Changing a minibinder for a Streptomycetaceae hotdog domain protein

The target is the A-factor biosynthesis hotdog domain-containing protein from Streptomycetaceae.

Target sequence: MHQPAVLPVAAFSSARPALPERLRLSYLQAVPRHMVHRAAIAEVFLTDAVRTGEHSFLVAAQWPRDHALYSPGSDGTSDPLLFMETIRQALVYLAHAHYDVPLTHRFIGFDAEFEITDPAALRVGGEPAPLVLEARWTWVGNRPPNRFGMRLDVVLTVGDRACGRGALHVVAVDDKRYAMLRGRGAGPREGAAAGPAPRTLQRVHPSAVGRLRAKDSVLVRERTDGPWQLLIDVEHPIFFDHPCDHVPLMVTLEGFRQLGHLLLHPAAQASGTGYTLLGMEADCLAFGELDQPIDLVVRERVPDPASGRTRLTLDAVQGGTPLATCRSMWAAVAHRAAVPLPA

Starting binder: MEEEELEELKDMVKDYADFFFKFAKVQFGSKKEKKRLKKELAKIHKAIQKIEDLEDLKEFFDDLEERFDKKKKILNKLYRKRLKKEKKKR

Here is the predicted structure of the unmutated complex.
């Protein structure tokens, strides 16, 4: 069981009073973009952070009501990957701003997880609601100044509703360590295909993978009976907001999300019924190279008719080597009209 | 200084081993194997710490890389076998 310690909501409540500290949070402007490793100001969701204890924080963020990639789902709720990206930005920001991790260090994702515990709280209203992460920082195998092992555990509150939890484990290393890790067996192994396949691969239609634009569909296959593959589009303005030397965490998670959506909506454009993503638990195992094919493998699909939930286990594989594995939980959409709006 | 270079390389070799053992732990399914891997990693850390000569540490690092490459090939073969078993159950 890969259940890292996730701080319960009660543990954060014991640091009373939480209300005055939330009132110190500003939503007036984004934090500096380089502090969250984004090139575009429009991709920065964090607005503020306040320290509440030695290793505890409140982190403010605001999601756009409509995001070009992470657009609201058919049920009118914010895309869950906005939450995971917000966790990533929070960890990176706190590392640089509150723990003095050098901006030149290279960040390597180890584990990522999130769960939406109250999906109704994510319904997009007429105005952006204040978003707060109650965050707990833990050093994990920390060896400063060259290596920082960092874990951030969070509880998500939208408005006054605690509605999610998550965690991210990252190791930041100096350039010398990064070069060593890249050079000594982090890449694909013997048998890897040379370079990306020719541009004969057709993208799955964006609606079948739960996206709006053709360029946002990252799921391809060479033939009808071939393996699903993750398309690495280094020209994509959001996935590759800036140059990267390997496949970013959020690109891999998007691939898993799109395949999950496809598998659970086999009658594309069937009215009224679908699945919503409730959570992901991902292990990052090896660097993904940008110029070699990545297969997406369905290891497990476990429906639970009693709860209306389905668990998927998906792997990303390059050159025969697993790059990442992800367990995701999906819930059937019950009745959108019956979901009450927050008071 | 050479002492600083030795300690820096020790840290780098430990980082390399940590990264590999994360890969290995995820590939094994049983708690018994994961516990065995934790003990193996701890022994490797202790061995690294005891090395007092920079050239000996460089050789140890190269030997460790060769050992991990062989182990990675075995783990990838086991992964492919597991995928075949999962297909048969479908």
């Amino acid at each position: 069981m890969h259940q890292p310690a996730v701080l319960p909501v009660a543990a954060f409540s014991s640091a009373r009073p939480a209300l005055p500290e939330r009132l110190r949070l500003s939503y007036l402007q984004a934090v500096p973009r380089h502090m969250v490793h984004r090139a575009a100001i429009a991709e920065v969701f964090l607005t503020d952070a306040v320290r509440t204890g030695e290793h505890s924080f409140l982190v403010a963020a605001q999601w756009p009501r409509d995001h070009a990639l992470y657009s609201p789902g058919s049920d009118g709720t914010s895309d869950p990957l906005l939450f995971m990206e917000t966790i990533r930005q929070a960890l990176v920001y706190l590392a640089h701003a509150h723990y003095d991790v050098p901006l030149t260090h290279r960040f390597i994702g180890f584990d990522a997880e999130f769960e939406i515990t109250d999906p109704a709280a994510l319904r997009v209203g007429g105005e952006p609601a204040p978003l707060v992460l109650e965050a707990r920082w833990t050093w994990v195998g920390n060896r400063p100044p060259n290596r920082f092992g960092m874990r951030l555990d969070v509880v998500l509150t939208v408005g006054d509703r605690a509605c999610g939890r998550g965690a991210l484990h990252v190791v930041a290393v100096d350039d010398k360590r990064y070069a060593m890790l890249r050079g000594r067996g982090a890449g694909p192994r013997e048998g890897a295909a040379a370079g990306p396949a020719p541009r004969t691969l057709q993208r799955v239609h964006p609606s079948a993978v739960g996206r709006l634009r053709a360029k946002d569909s990252v799921l391809v296959r060479e033939r009808t009976d071939g393996p699903w593959q993750l398309l690495i589009d280094v020209e994509h303005p959001i996935f590759f907001d800036h140059p990267c030397d390997h496949v970013p965490l959020m690109v891999t998670l998007e691939g898993f999300r799109q395949l999950g959506h496809l598998l659970l909506h086999p009658a594309a454009q069937a009215s009224g019924t679908g699945y919503t993503l409730l959570g992901m638990e991902a292990d990052c195992l090896a660097f993904g190279e940008l110029d070699q094919p990545i297969d997406l493998v369905v290891r497990e699909r476990v429906p639970d008719p009693a709860s209306g939930r389905t668990r998927l286990t998906l792997d990303a594989v390059q050159g025969g080597t697993p790059l990442a594995t992800c367990r995701s939980m999906w819930a059937a959409v019950a009745h959108r009209a019956a979901v009450p709006l927050p008071a | 200084m050479e002492e600083e270079e030795l300690e820096e390389l020790k840290d780098m070799v430990k980082d390399y081993a940590d990264f590999f053992f994360k890969f290995a732990k995820v590939q094994f399914g049983s708690k018994k194997e994961k516990k065995r891997l934790k003990k193996e990693l701890a022994k490797i850390h202790k061995a690294i710490q005891k090395i007092e000569d920079l050239e000996d540490l460089k050789e140890f690092f190269d030997d460790l890389e060769e050992r991990f490459d062989k182990k990675k090939k075995i783990l990838n073969k086991l992964y492919r076998k597991r995928l075949k078993k999962e297909k048969k159950k479908r």

All structures and binding outcomes here are computed predictions, not laboratory measurements.

1. Q: What does Phe19Arg, in the binder's first helix, do? A: It underperforms the starting design in silico by a wide margin. Phe19 rests against target Ile108, Phe110 and Leu181, whereas the arginine variant cannot be placed reliably on the target. This greasy patch probably offers a charged side chain nothing in return for its lost water.

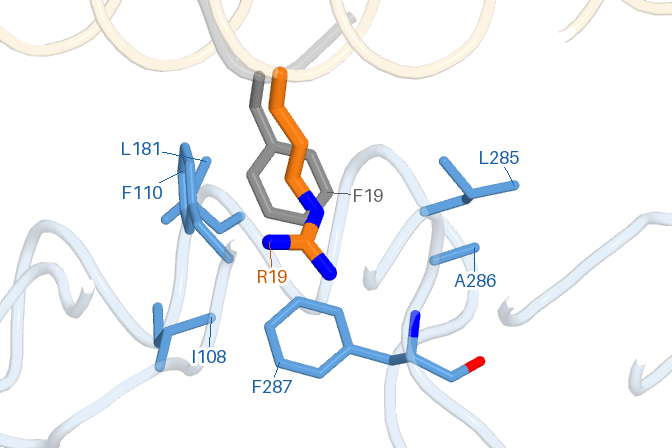
Phe19Arg near target Ile108, Phe110 and Leu181, with the old side chain gray, the new one orange and target residues blue. Only one of the repeated predictions is pictured each time, with dashes for its possible hydrogen bonds; only those that persist from model to model count as bonds in the text.

2. Q: How does Phe23Tyr, one turn along, fare? A: It ties with the starting design in silico and is not kept. The ring still meets target Thr321 and Pro322 but leaves Leu285, and binder Val26 loses touch with target Asp283. The added hydroxyl seems tolerated without finding a partner.

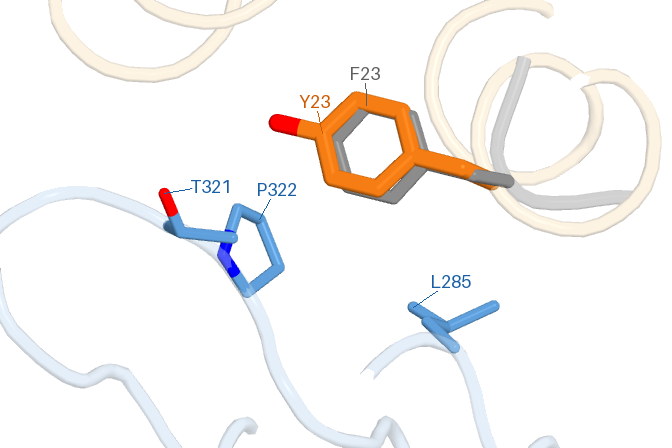
Phe23Tyr with target Leu285, Thr321 and Pro322.

3. Q: What follows from Met12Ile in the first helix? A: The variant falls far short in silico. Methionine lies along target Lys176, Arg177 and Met180, while isoleucine misses Lys176. Binder Asp15 also loses its salt bridges to target Arg143 and Arg177, although binder Asp11 gains one to Arg143. A shorter, branched side chain may fit this surface poorly and unsettle its neighbours.

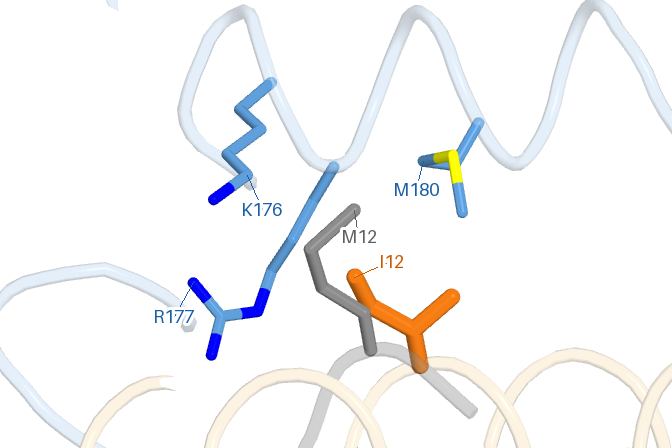
Met12Ile with target Lys176, Arg177 and Met180.

4. Q: What about Arg90Gln, at the binder's very end? A: Performance in silico is essentially unchanged, so arginine stays. Its hydrogen bond to the backbone of target Arg299 gives way to a glancing contact with Val298 and Arg299. That terminal bond apparently contributes little.

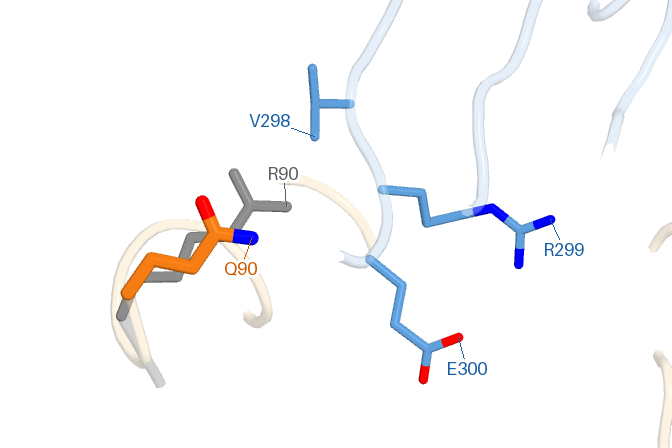
Arg90Gln with target Val298, Arg299 and Glu300.

5. Q: How does Phe61Ser, in the third helix, compare? A: It outperforms the starting design in silico and becomes the running best. Phenylalanine leans on target Met180 and Arg184, whereas serine hydrogen-bonds to Arg184. Binder Asn76 also settles against target Thr321, while some first-helix contacts drop away. A small polar group may suit the arginine better than a bulky ring does.

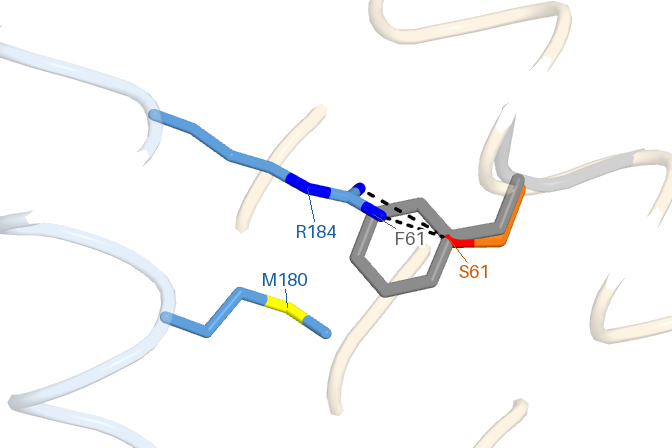
Phe61Ser with target Met180 and Arg184.

6. Q: With Ser61 in place, what does Asp15Leu do in the first helix? A: This variant outperforms the running best in silico and replaces it. Aspartate forms a salt bridge with target Arg147, while leucine nestles against Arg147, Arg177 and Leu181. Binder Asp11 takes over the bridge, and binder Tyr16 regains contact with target Met180. Arginines have hydrocarbon stems, so the gain plausibly comes from covering them while a neighbour pairs with the charge.

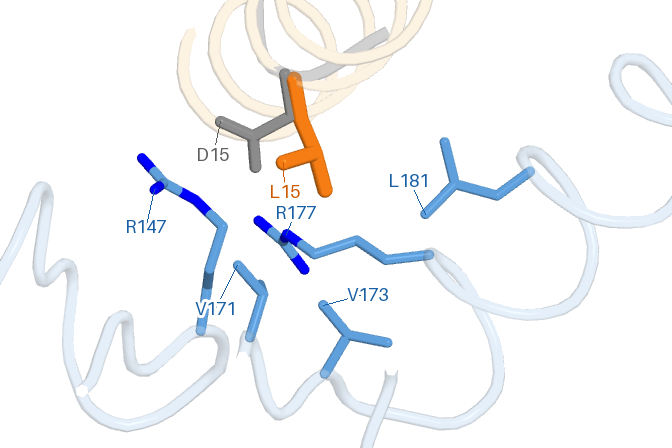
Asp15Leu with target Arg147, Arg177 and Leu181.

7. Q: Does Arg80Lys, in the third helix, matter? A: It comes out level in silico and is left behind. Arginine only grazes target Gly320, and lysine makes no lasting contact. The position seems too peripheral for this swap to count.

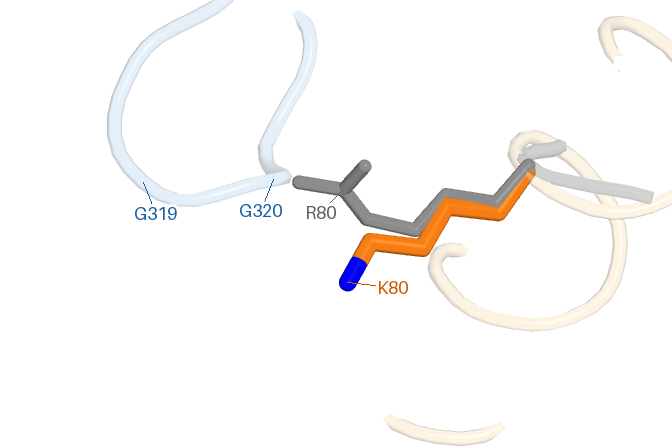
Arg80Lys with target Gly319 and Gly320.

8. Q: What is the effect of Val26Met in the first helix? A: The variant matches the running best in silico, and valine is retained. Both side chains sit against target Asp283 and Leu285, so the extra length reaches no new partner.

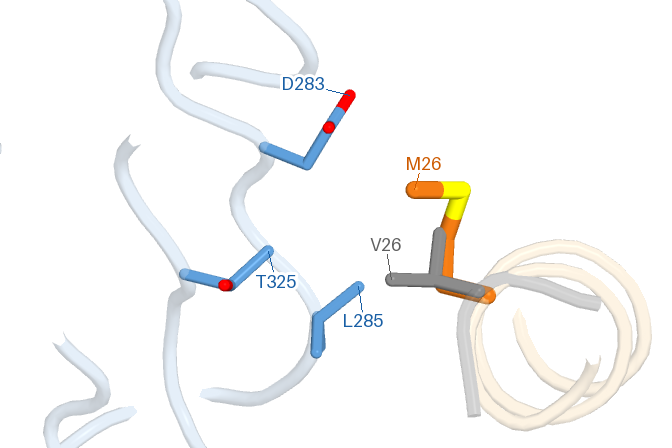
Val26Met with target Asp283, Leu285 and Thr325.

9. Q: How does Leu15Phe perform? A: It neither outperforms nor underperforms the running best in silico, so leucine stays. The ring keeps target Arg147 and Leu181 and trades Arg177 for Val171 and Val173. Meanwhile binder Phe19 shifts from target Ile108 to Phe287, and binder Lys22 loses its salt bridge to target Asp283. Either hydrophobic residue seems to serve, with gains and losses perhaps cancelling.

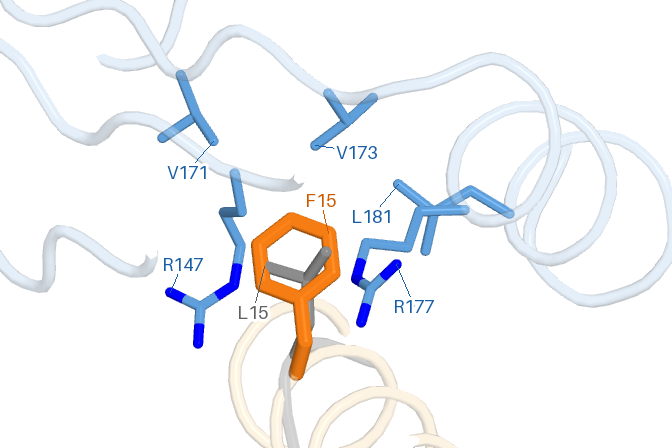
Leu15Phe with target Arg147, Val171, Val173, Arg177 and Leu181.

10. Q: What happens with Glu8Asp, early in the first helix? A: In silico it outperforms the running best, and it is carried forward. Glutamate pairs with target Lys176 and Arg177 but lies close to the like-charged Asp174. Aspartate keeps those salt bridges, adds another to Arg143 and hydrogen-bonds to Arg177 through its own backbone. The shorter acid probably fits the positive cluster better while escaping repulsion from Asp174.

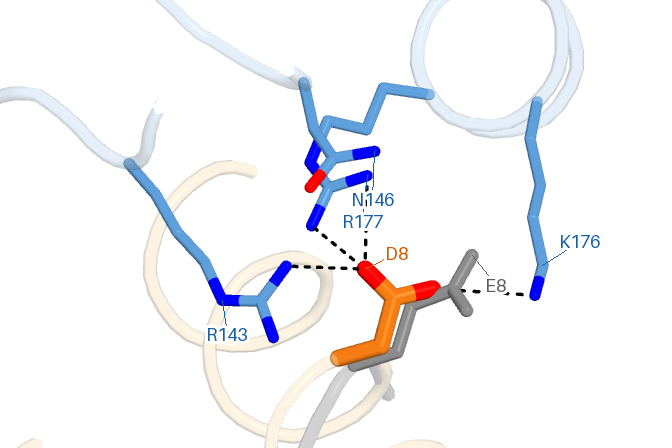
Glu8Asp with target Arg143, Lys176 and Arg177.

11. Q: What does the charge reversal Lys14Glu do in the first helix? A: It makes no real difference in silico and is set aside. Lysine has no stable partner, while glutamate forms a salt bridge with target Arg143. Binder Asp11 also pairs with that arginine, but binder Asp8 lets go of it. The charge pairs may be mostly redistributed among nearby acids.

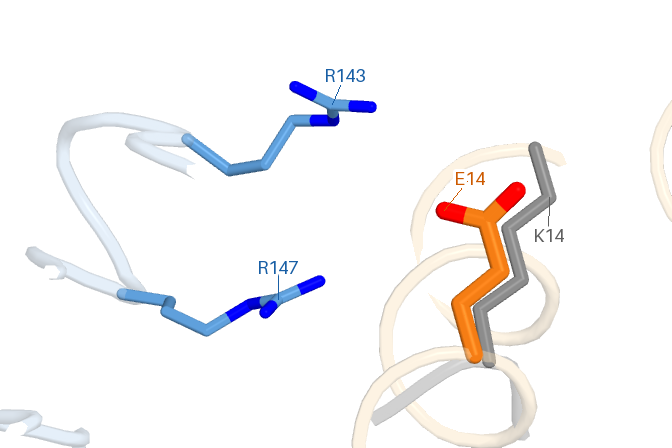
Lys14Glu with target Arg143 and Arg147.

12. Q: How does Tyr16Phe, in the same helix, turn out? A: It underperforms heavily in silico. Tyrosine contacts target Met180 and Arg184, while phenylalanine retains only Arg184. Salt bridges from binder Asp62 to target Arg184 and from binder Glu86 to target Arg299 also vanish. The hydroxyl may help position the ring, but it makes no evident hydrogen bond to the target, and the contacts do not fully explain so large a drop.

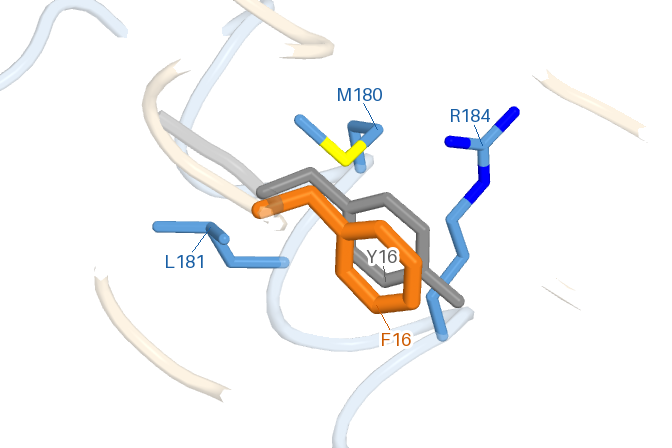
Tyr16Phe with target Met180, Leu181 and Arg184.

13. Q: And Lys22Arg, further along that helix? A: The two designs are on a par in silico, and lysine remains. Both residues hydrogen-bond to the backbone of target Phe110 and pair with Asp111. Arginine gives up the salt bridge to Asp283 but bonds to the backbone of Cys284, apparently an even trade.

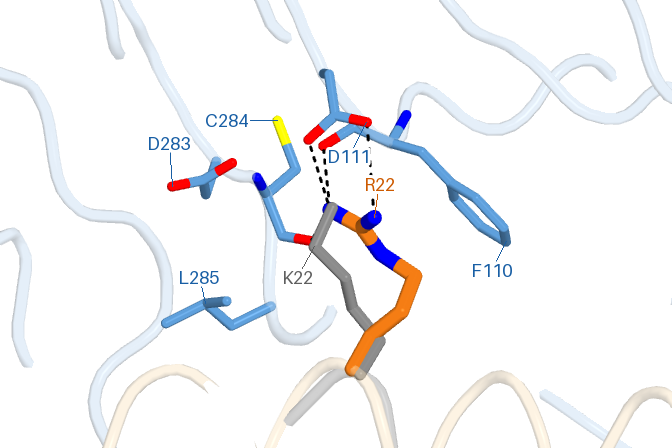
Lys22Arg with target Phe110, Asp111, Asp283 and Cys284.

14. Q: What comes of Asp11Asn in the first helix? A: This change underperforms the running best severely in silico. Aspartate forms salt bridges with target Arg147 and Arg177, while neutral asparagine loses them and touches Phe148 instead. Binder Asp8 also parts from target Arg143 and Lys176. Since the two side chains are similar in size, the negative charge is probably what holds this region in place.

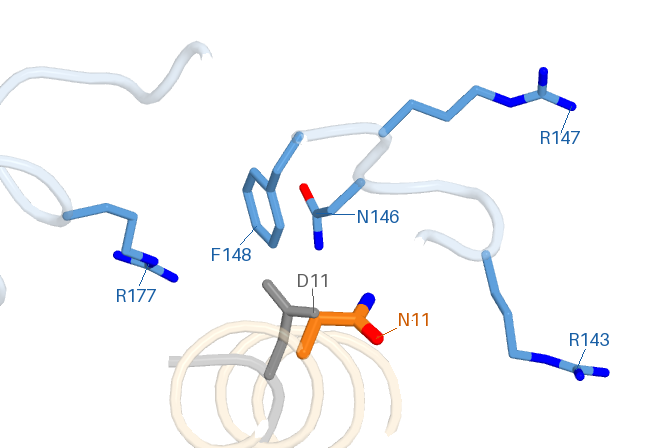
Asp11Asn with target Arg143, Arg147, Phe148 and Arg177.

15. Q: Where does Phe23Met leave the design? A: The variant underperforms in silico, so phenylalanine stays. Of the ring's partners, target Leu285, Thr321 and Pro322, methionine keeps only Pro322. Binder Asp8 and Asp11 lose salt bridges as well. Given that tyrosine is tolerated here, a broad, rigid ring seems to suit the site better than a flexible chain.

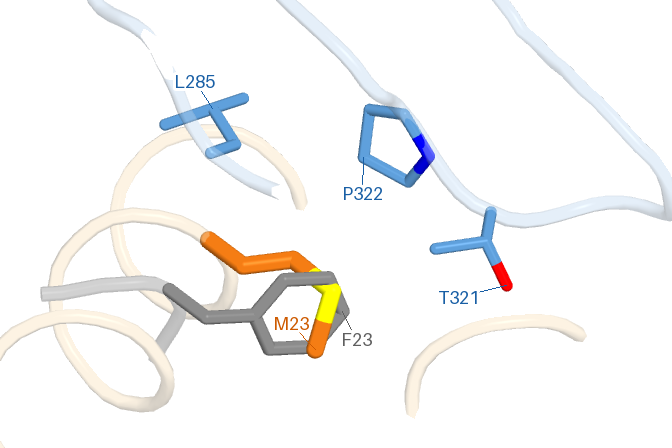
Phe23Met with target Leu285, Thr321 and Pro322.

16. Q: How does Leu83Glu, in the third helix, fare? A: It holds even in silico and is not adopted. Leucine touches target Val297 and Arg299, while glutamate keeps only Val297 and forms no salt bridge with the arginine. This spot appears undemanding.

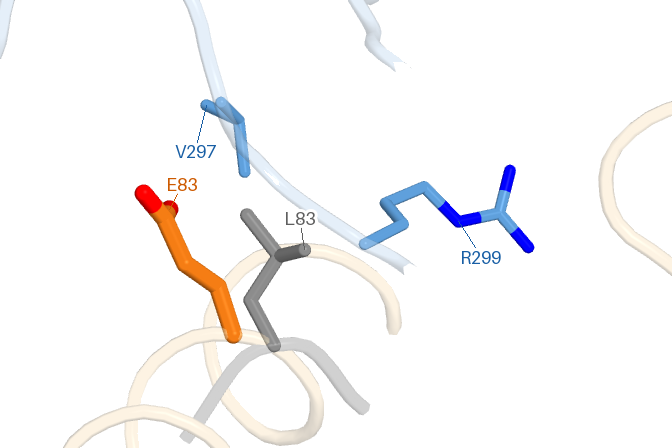
Leu83Glu with target Val297 and Arg299.

The best design overall combines Phe61Ser, Asp15Leu and Glu8Asp. It far outperforms the starting binder in silico, and its interface is predicted with confidence.

Final binder: MEEEELEDLKDMVKLYADFFFKFAKVQFGSKKEKKRLKKELAKIHKAIQKIEDLEDLKEFSDDLEERFDKKKKILNKLYRKRLKKEKKKR

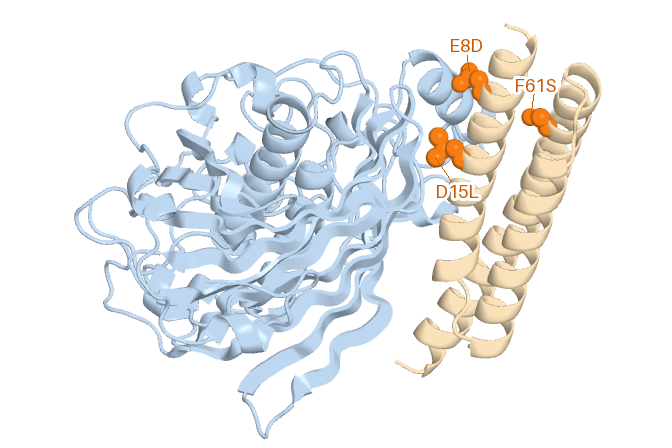
The whole final complex, with the target pale blue, the binder pale orange and the side chains that differ from the start as orange spheres.

For this target, the predictions favor a first helix that pairs acids with hydrophobic side chains. Aspartates at binder positions 8 and 11 meet the positive cluster of target Arg143, Arg147, Lys176 and Arg177. Beside them, leucine or phenylalanine at 15 covers target Arg147 and Leu181, and Met12 and Tyr16 lie against target Met180. Binder Phe19 takes the hydrophobic patch of target Ile108, Phe110 and Leu181, either basic residue serves at 22 near target Asp111, and an aromatic ring at 23 rests on target Thr321 and Pro322. In the third helix, serine is favored over phenylalanine at 61, next to target Arg184.

Binder positions 14, 26, 80, 83 and 90 tolerate the changes tried, without predicted gain. The models argue against putting arginine at 19, neutralizing Asp11, shortening Met12 to isoleucine, removing the hydroxyl of Tyr16 or replacing the ring at 23 with methionine.